The binder, a nanobody, covers a surface of a helix-turn-helix domain-containing protein where a helical patch lies beside a short stretch of strand and loop.

Target sequence: MNRSDARMIAEELHKFIRNDVRKAVTEMATVETEEYLNAKQAAVFLGWKLQTLYNRIHDIPHTKNGKSLIFTKSALRKFMERK

Starting binder: QVQLQESGGGLVQPGGSLRLSCTASESDYSMKTMGWYRQISGKERELVARIGFSDGVTDYSDSVKGRFTITRDNTKNTVYLQMNSLKRGDTAVYYCNAIVDKDDSSQFIWGQGTQVTVSS

A model of the two together, with the target as the first chain:
């Protein structure tokens, strides 16, 4: 979806909706774009060396799917905002 | 699959010392960190010490800083935890932990745990 299309969609919804509907559309778009990252990708997203991510794993939001380390962009973004 | 073998736990008097060791089995996985967590009865498992296998960077919980020292032997996939000035509050099951990686798939690996008891 290019920037022109996204702007047009947001403008049309704004004309016809209250805050609740606009909020729901935003949350739906966020869920649809939710991205799961492995450790290498998470380190790139944080701007860290990969070994730094491993060394600091106890400070970072992550999900174990069984034994595997899995991250989400949304959780990492919230972590970065709290710094 | 990586397996962790712990040793060195036991019974010790307050003020005493113990040395834990943990060796990881040979595998196709690359070792990234090793260290220990502990579970004090009635509490959740907590970090004690961790060391980065490639860079030697250490991290310690505040409760053990200055008393415990983690070291590594990269030639044996082995880490040691020297536990000095032990207190009754250090009584716990100590679990070896490692982060390993293969093909960009990182995993947490746990040992079975070793009991450390600090008592008179």
């Amino acid at each position: 979806m290019n920037r022109s299309d996204a702007r047009m969609i947001a403008e049309e919804l704004h004309k016809f909706i209250r805050n609740d509907v606009r909020k729901a559309v935003t949350e739906m778009a966020t869920v649809e774009t939710e991205e799961y990252l492995n450790a290498k990708q998470a380190a790139v997203f944080l701007g860290w060396k990969l070994q730094t991510l491993y060394n600091r794993i106890h400070d970072i939001p992550h999900t174990k799917n069984g034994k595997s380390l899995i991250f989400t962009k949304s959780a990492l973004r919230k972590f970065m905002e709290r710094k | 699959q990586v397996q962790l073998q712990e040793s060195g736990g036991g019974l010790v008097q307050p003020g005493g010392s113990l040395r834990l060791s943990c060796t990881a089995s040979e595998s196709d996985y690359s070792m990234k960190t090793m260290g220990w967590y502990r579970q004090i009865s009635g509490k959740e498992r907590e970090l004690v010490a961790r060391i980065g296998f490639s860079d030697g960077v250490t991290d310690y919980s505040d409760s053990v800083k200055g008393r415990f020292t983690i070291t590594r032997d990269n030639t044996k996939n082995t880490v040691y935890l020297q536990m000095n000035s032990l207190k009754r509050g250090d009584t716990a099951v100590y679990y070896c932990n490692a982060i390993v990686d293969k093909d960009d798939s990182s995993q947490f690996i746990w040992g079975q745990g070793t009991q450390v008891t600090v008592s008179s």

Numbering is sequential along each chain and follows no antibody scheme. Initially, CDR1 and CDR2 face the target's helical residues Gln51, Tyr54, Asn55 and His58, while CDR3 reaches from target Tyr54 and Ile57 to Lys67 and Leu69. Every structure and binding effect described here is computed, not measured. Each mutant alters the best binder so far, called the reference.

## Mutant 1: Gly52Asn

For this binder, Gly52Asn is predicted to hinder binding severely. Gly52 in CDR2 only grazes target Gln51 and Asn55, and the mutant cannot be placed reliably on the target. There may be too little room here for an asparagine.

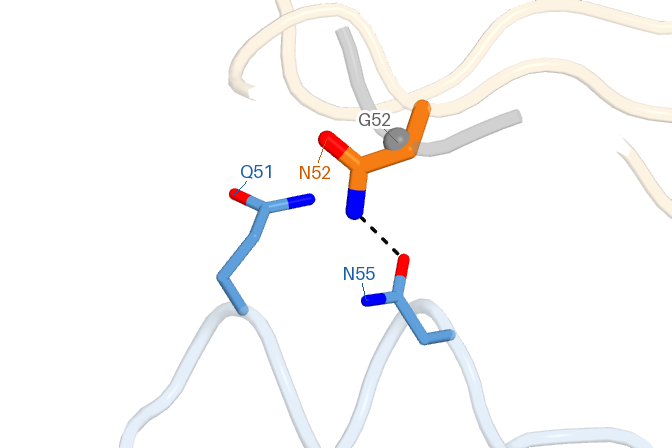
Gly52Asn beside target Gln51 and Asn55, with the old residue gray, the new orange and the target's residues blue. Only one of the repeated predictions is pictured each time, with dashes for its possible hydrogen bonds; the text follows the consensus of the predictions, so the two can differ.

## Mutant 2: Thr33Met/Asp104Thr

With Thr33Met/Asp104Thr, the binder's modelled hold loosens greatly. In the reference, Thr33 rests against target Tyr54, and the backbone of Asp104 hydrogen-bonds to target Asn38. The mutant has no dependable binding mode, and the mutations' effects cannot be separated.

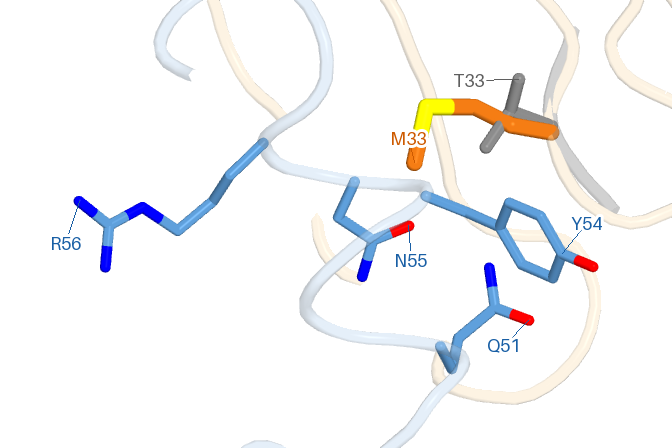
Thr33Met overlaid on the reference pose, with target Gln51, Tyr54, Asn55 and Arg56.

## Mutant 3: Asp55Met

Compared with the reference, the binder carrying Asp55Met shows a large loss of predicted affinity. Asp55 in CDR2 hydrogen-bonds to target Asn55. Methionine is a poor partner for that amide, which may be why the mutant's placement becomes uncertain.

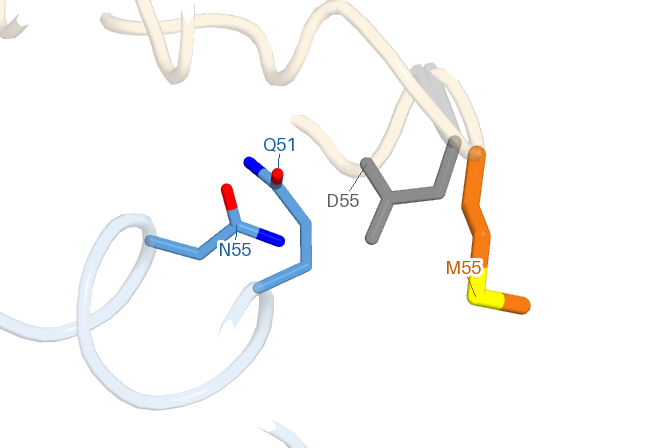
Asp55Met overlaid on the reference pose, with target Gln51 and Asn55.

## Mutant 4: Gln107Tyr

Gln107Tyr reinforces the computed interaction. Gln107 in CDR3 lies against target Lys67, and tyrosine extends this contact to target Ser68. Elsewhere, binder Arg50 gains a hydrogen bond to target His58. The ring's broader surface plausibly contributes, and this mutant becomes the reference.

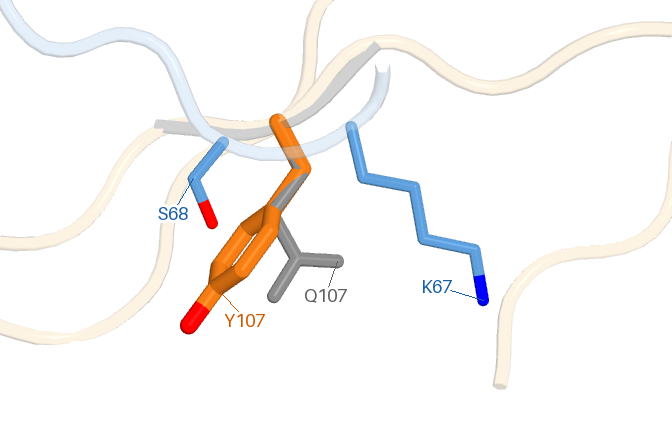
Gln107Tyr with target Lys67 and Ser68.

## Mutant 5: Phe108Met

Here Phe108Met raises predicted binding. Methionine keeps the nonpolar contacts with target Ile57 and Leu69 and the main-chain hydrogen bond with target Lys67. Contact with target His62 disappears, as does the bond from binder Arg50 to target His58. These losses do not explain the gain, though a flexible side chain may fit more comfortably. The reference now carries Tyr107 and Met108.

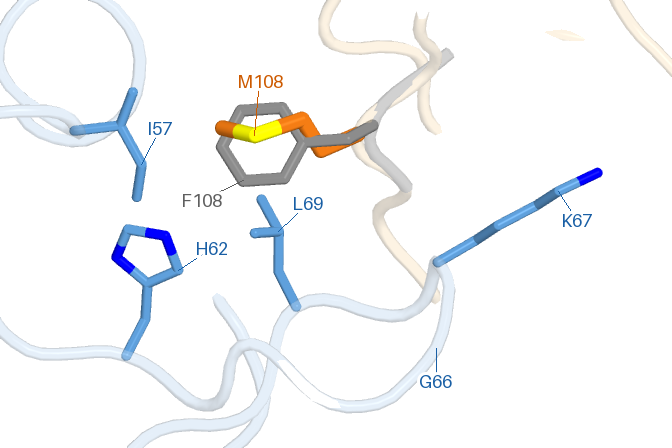
Phe108Met with target Ile57, His62, Gly66, Lys67 and Leu69.

## Mutant 6: Arg50Thr/Ser54Gln

In the Arg50Thr/Ser54Gln mutant, the modelled interaction is much weaker. In the reference, Arg50 leans on target Asn55 and Ser54 hydrogen-bonds to target Gln51. Shortening one and lengthening the other may spoil the fit of CDR2, but no reliable complex emerges to show how.

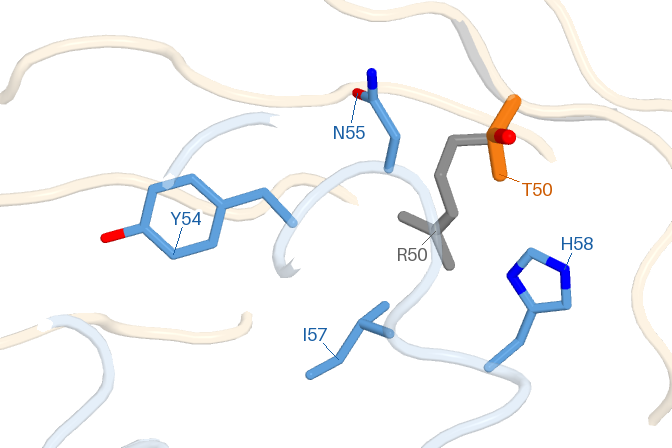
Arg50Thr overlaid on the reference pose, with target Tyr54, Asn55, Ile57 and His58.

## Mutant 7: Ser105Asp/Ser106Ala

For this binder, Ser105Asp/Ser106Ala is predicted to be roughly binding-neutral. Ala106 loses serine's hydrogen bond to target Tyr54 but still touches target Tyr54 and Leu69, pairing with the latter's backbone. Asp105 brushes target Ser68, whereas Ser105 has no lasting partner. Binder Tyr37 replaces binder Asp59 against target His58, and the bond to target Asn38 is lost. The changes may offset one another, and neither mutation is kept.

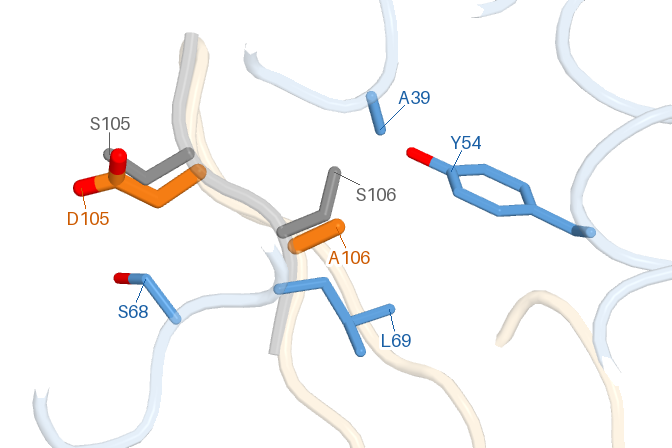
Ser105Asp/Ser106Ala with target Ala39, Tyr54, Ser68 and Leu69.

## Mutant 8: Tyr29Ser/Lys102Tyr

With Tyr29Ser/Lys102Tyr, the predicted hold loosens sharply. Neither position contacts the target consistently before or after, and only the packing of binder Asp59 against target His58 is lost. The contacts do not account for so large a drop; altered loop shapes are one possibility.

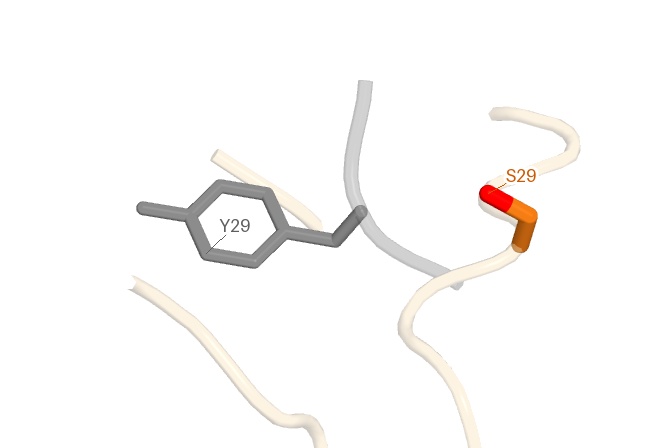
Tyr29Ser, with the reference overlaid on the new pose and no target residue near enough to draw.

## Mutant 9: Ser106Leu

Relative to the reference, Ser106Leu brings a loss of computed affinity. Leucine additionally reaches target Ala39 and Ile57 but cannot hydrogen-bond to target Tyr54. Binder Thr33 trades packing for hydrogen bonds, and target His58 bonds to binder Tyr37 instead of Asp59 while losing contact with binder Leu47. The extra bulk seems to shift how the binder sits.

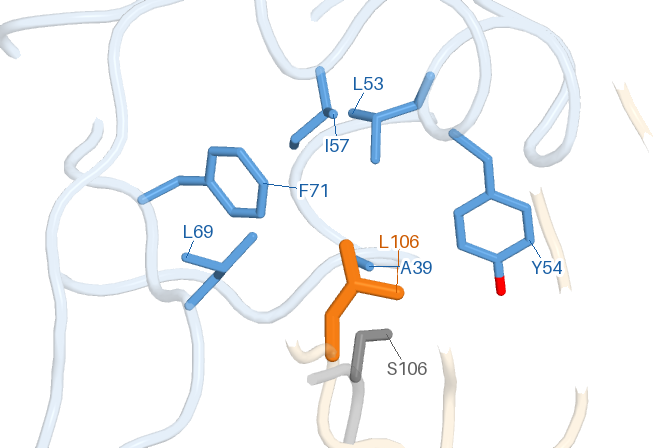
Ser106Leu with target Ala39, Leu53, Tyr54, Ile57, Leu69 and Phe71.

## Mutant 10: Asp59Gly/Ile99Tyr

Asp59Gly/Ile99Tyr badly undermines the predicted interaction. In the reference, binder Asp59 hydrogen-bonds to target His58, and Ile99 nestles among target Tyr54, Ile57 and Leu69. The mutant's position is unresolved. Crowding by tyrosine, loss of the carboxylate, or both could be responsible.

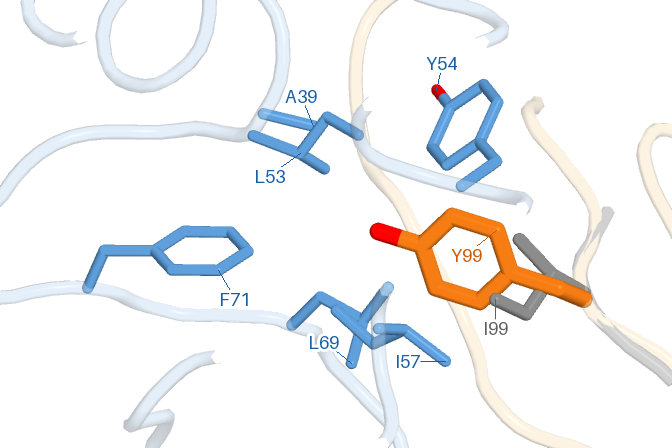
Ile99Tyr overlaid on the reference pose, with target Ala39, Leu53, Tyr54, Ile57, Leu69 and Phe71.

## Mutant 11: Asp59Thr/Ile99Arg

Here Asp59Thr/Ile99Arg lowers modelled binding steeply, again leaving no trustworthy complex. Arginine would bring a charge into the nonpolar patch that Ile99 occupies, which is probably costly, although threonine may also fail to engage target His58.

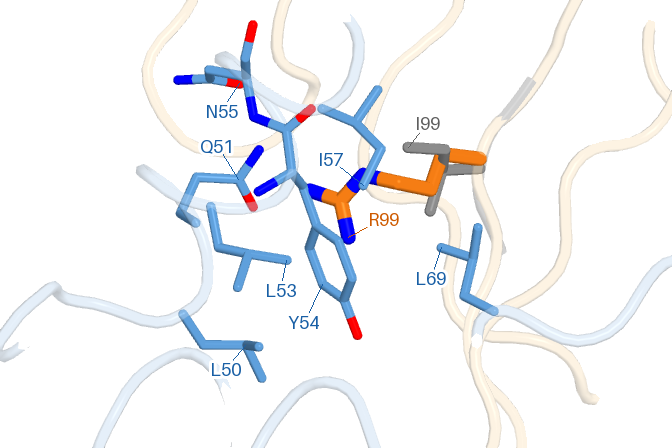
Ile99Arg overlaid on the reference pose, with target Leu50, Gln51, Leu53, Tyr54, Asn55, Ile57 and Leu69.

## Mutant 12: Ser105Asp/Tyr107Gln

In the Ser105Asp/Tyr107Gln mutant, the predicted interaction is strengthened. Asp105 forms a new hydrogen bond to target Ser68, while the restored Gln107 touches only target Lys67. Met108 gains contact with target Lys64. Binder Asp101 and Asp104 lose their bonds to target Tyr54 and Asn38, respectively, and Ser106 no longer presses against target Leu69.

Since Asp105 only brushes target Ser68 in mutant 7, removing the tyrosine may give it better access, but neither mutation is tested alone on this reference. Both are carried forward with Met108.

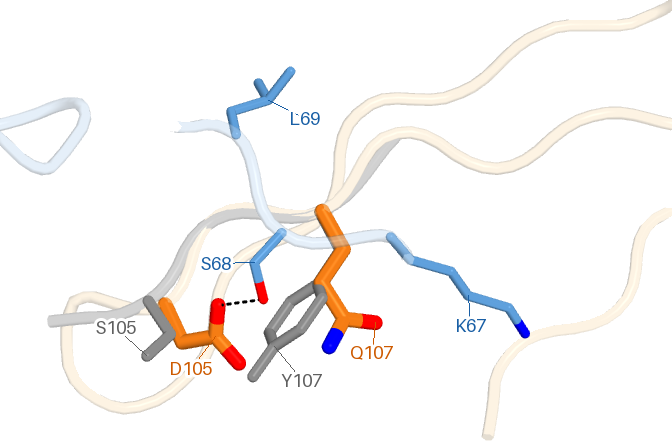
Ser105Asp/Tyr107Gln with target Lys67, Ser68 and Leu69.

## Mutant 13: Asp55Thr

For this binder, Asp55Thr is expected to hinder binding greatly. Threonine touches target Gln51 instead of hydrogen-bonding to target Asn55, and binder Ser54 loses its bond to that glutamine. A like-charge approach between binder Asp59 and target Asp59 also disappears, apparently without compensating. Together with mutant 3, this suggests that the bond to target Asn55 matters.

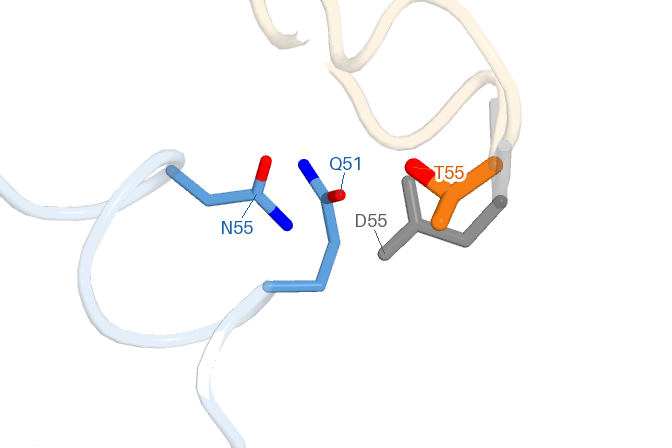
Asp55Thr with target Gln51 and Asn55.

## Mutant 14: Ser54Ala

With Ser54Ala, the computed hold is essentially unchanged. Alanine gives up the hydrogen bond to target Gln51, and Met108 loses contact with target Lys64. Both interactions therefore appear dispensable, though the reference retains serine.

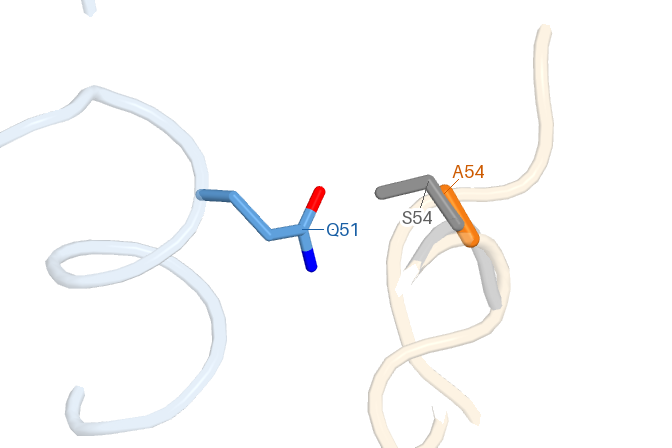
Ser54Ala with target Gln51.

## Mutant 15: Met108Trp

Against the reference, the binder carrying Met108Trp shows a large loss of predicted affinity. Tryptophan keeps methionine's contacts and adds target His62, while binder Arg50 bonds to the backbone of target Asn55. The contacts leave the loss unexplained. Since methionine also outperforms phenylalanine, rigid rings may fit this site less well.

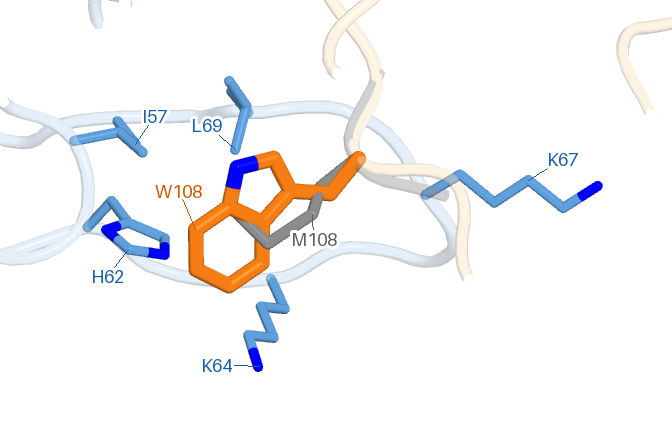
Met108Trp with target Ile57, His62, Lys64, Lys67 and Leu69.

## Mutant 16: Asp55Glu/Ser106Ile

Asp55Glu/Ser106Ile strongly undermines the modelled interaction, and no credible arrangement is found. The replaced residues hydrogen-bond to target Asn55 and Tyr54, respectively. Glutamate keeps the charge but may overreach, while branched isoleucine may crowd the target's tyrosine.

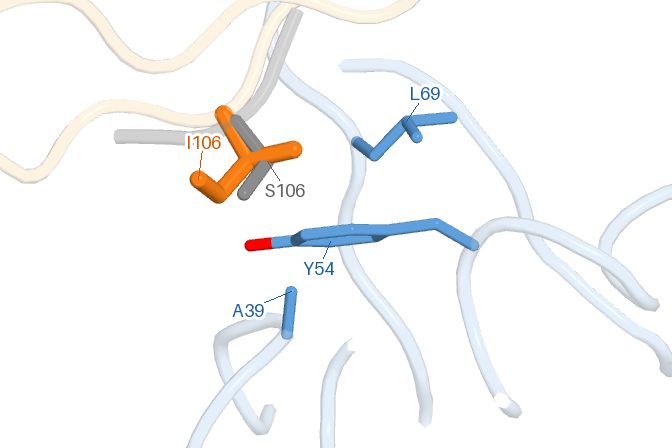
Ser106Ile with target Ala39, Tyr54 and Leu69.

## Mutant 17: Asp101Pro

Here Asp101Pro lowers predicted binding drastically. Asp101 makes only a glancing contact with target Tyr54 in the reference, yet the mutant cannot be positioned with confidence. Proline restricts the backbone and lacks an amide hydrogen, so it may distort CDR3.

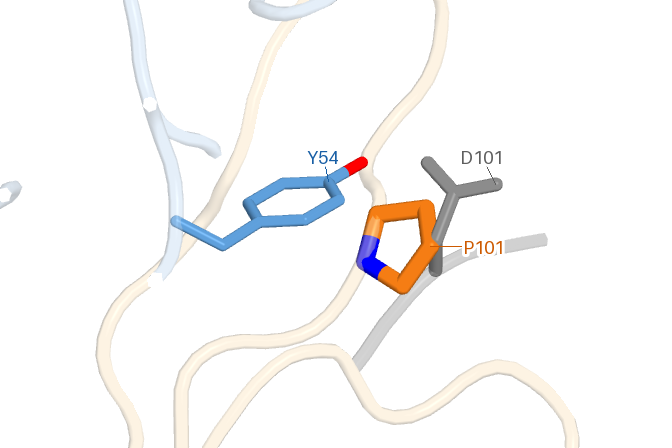
Asp101Pro overlaid on the reference pose, with target Tyr54.

## Mutant 18: Ser106Leu

In the Ser106Leu mutant, now made alongside Asp105 and Gln107, the computed interaction is greatly weakened. Leucine gains packing with target Leu69 and Phe71 but forfeits the hydrogen bond to target Tyr54. Binder Thr33 and Ile99 stop packing against that tyrosine, and binder Leu47 leaves target His58. New hydrogen bonds from Thr33 and Arg50 apparently cannot offset this disturbance.

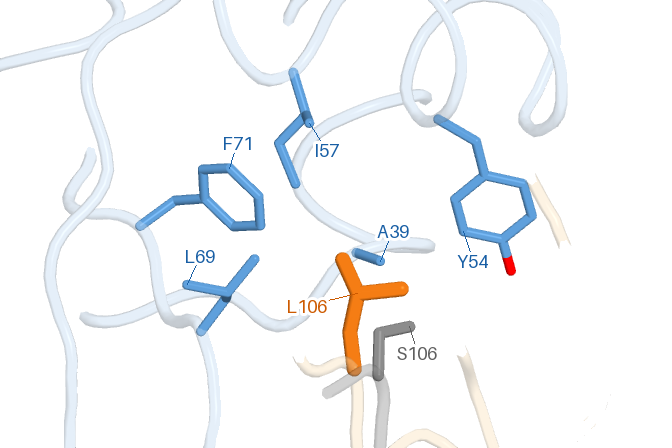
Ser106Leu with target Ala39, Tyr54, Ile57, Leu69 and Phe71.

## Mutant 19: Ile99Leu

For this binder, Ile99Leu is predicted to hinder binding. Leucine touches the same target residues, and binder Asp101 regains its bond to target Tyr54. However, Ser106 loses its packing against that ring, and Met108 loses both its contact with target Lys64 and its main-chain bond with target Lys67. The different branching may displace the rest of CDR3, and Ile99 is retained.

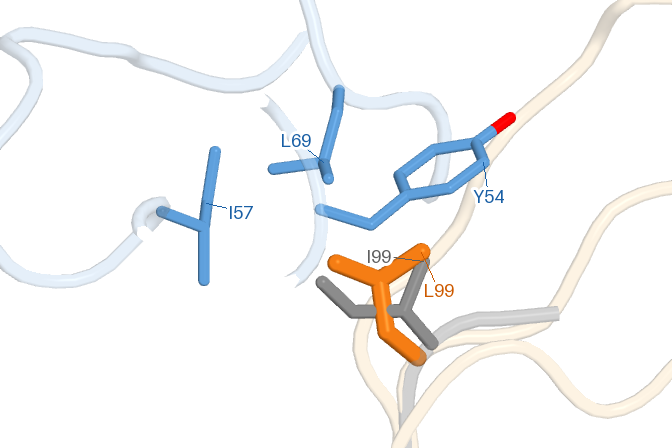
Ile99Leu with target Tyr54, Ile57 and Leu69.

## What the target favors

The best design overall is mutant 12. It differs from the start by Ser105Asp/Phe108Met and is predicted to bind far better, with a confidently modelled interface.

Final binder: QVQLQESGGGLVQPGGSLRLSCTASESDYSMKTMGWYRQISGKERELVARIGFSDGVTDYSDSVKGRFTITRDNTKNTVYLQMNSLKRGDTAVYYCNAIVDKDDDSQMIWGQGTQVTVSS

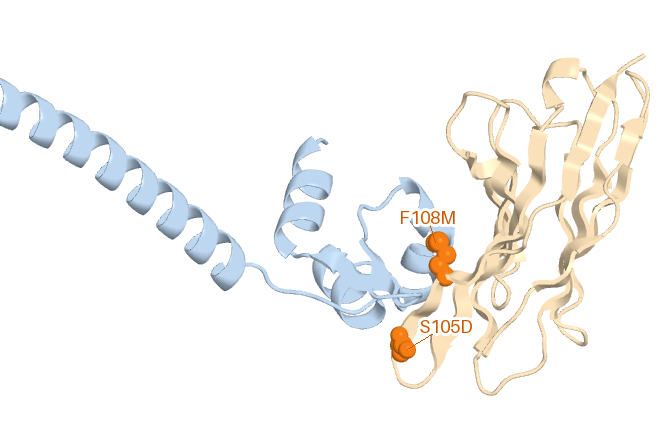
The final complex, with the target pale blue, the binder pale orange and the side chains that differ from the start as orange spheres.

The predictions favor a binder that covers target Tyr54, Ile57 and Leu69 with medium-sized nonpolar side chains, namely isoleucine at 99 and methionine at 108. CDR3 pairs its backbone with target Lys67 and Leu69, and does best with a small residue at 106 and with Asp105, alongside Gln107, bonding to target Ser68. On the helical side, the models prefer Gly52 and an aspartate at 55 facing target Asn55, whereas binder position 54 tolerates alanine. Binder Lys32 and Thr33 flank target Tyr54, and binder Leu47 and Asp59 meet target His58, though their individual contributions are untested.

The predictions disfavor bulk at binder position 106, aromatic rings at 108, replacement of Asp55 and proline at 101. Even leucine is a poorer match than isoleucine at 99, and larger side chains that add contacts do not reliably improve predicted binding.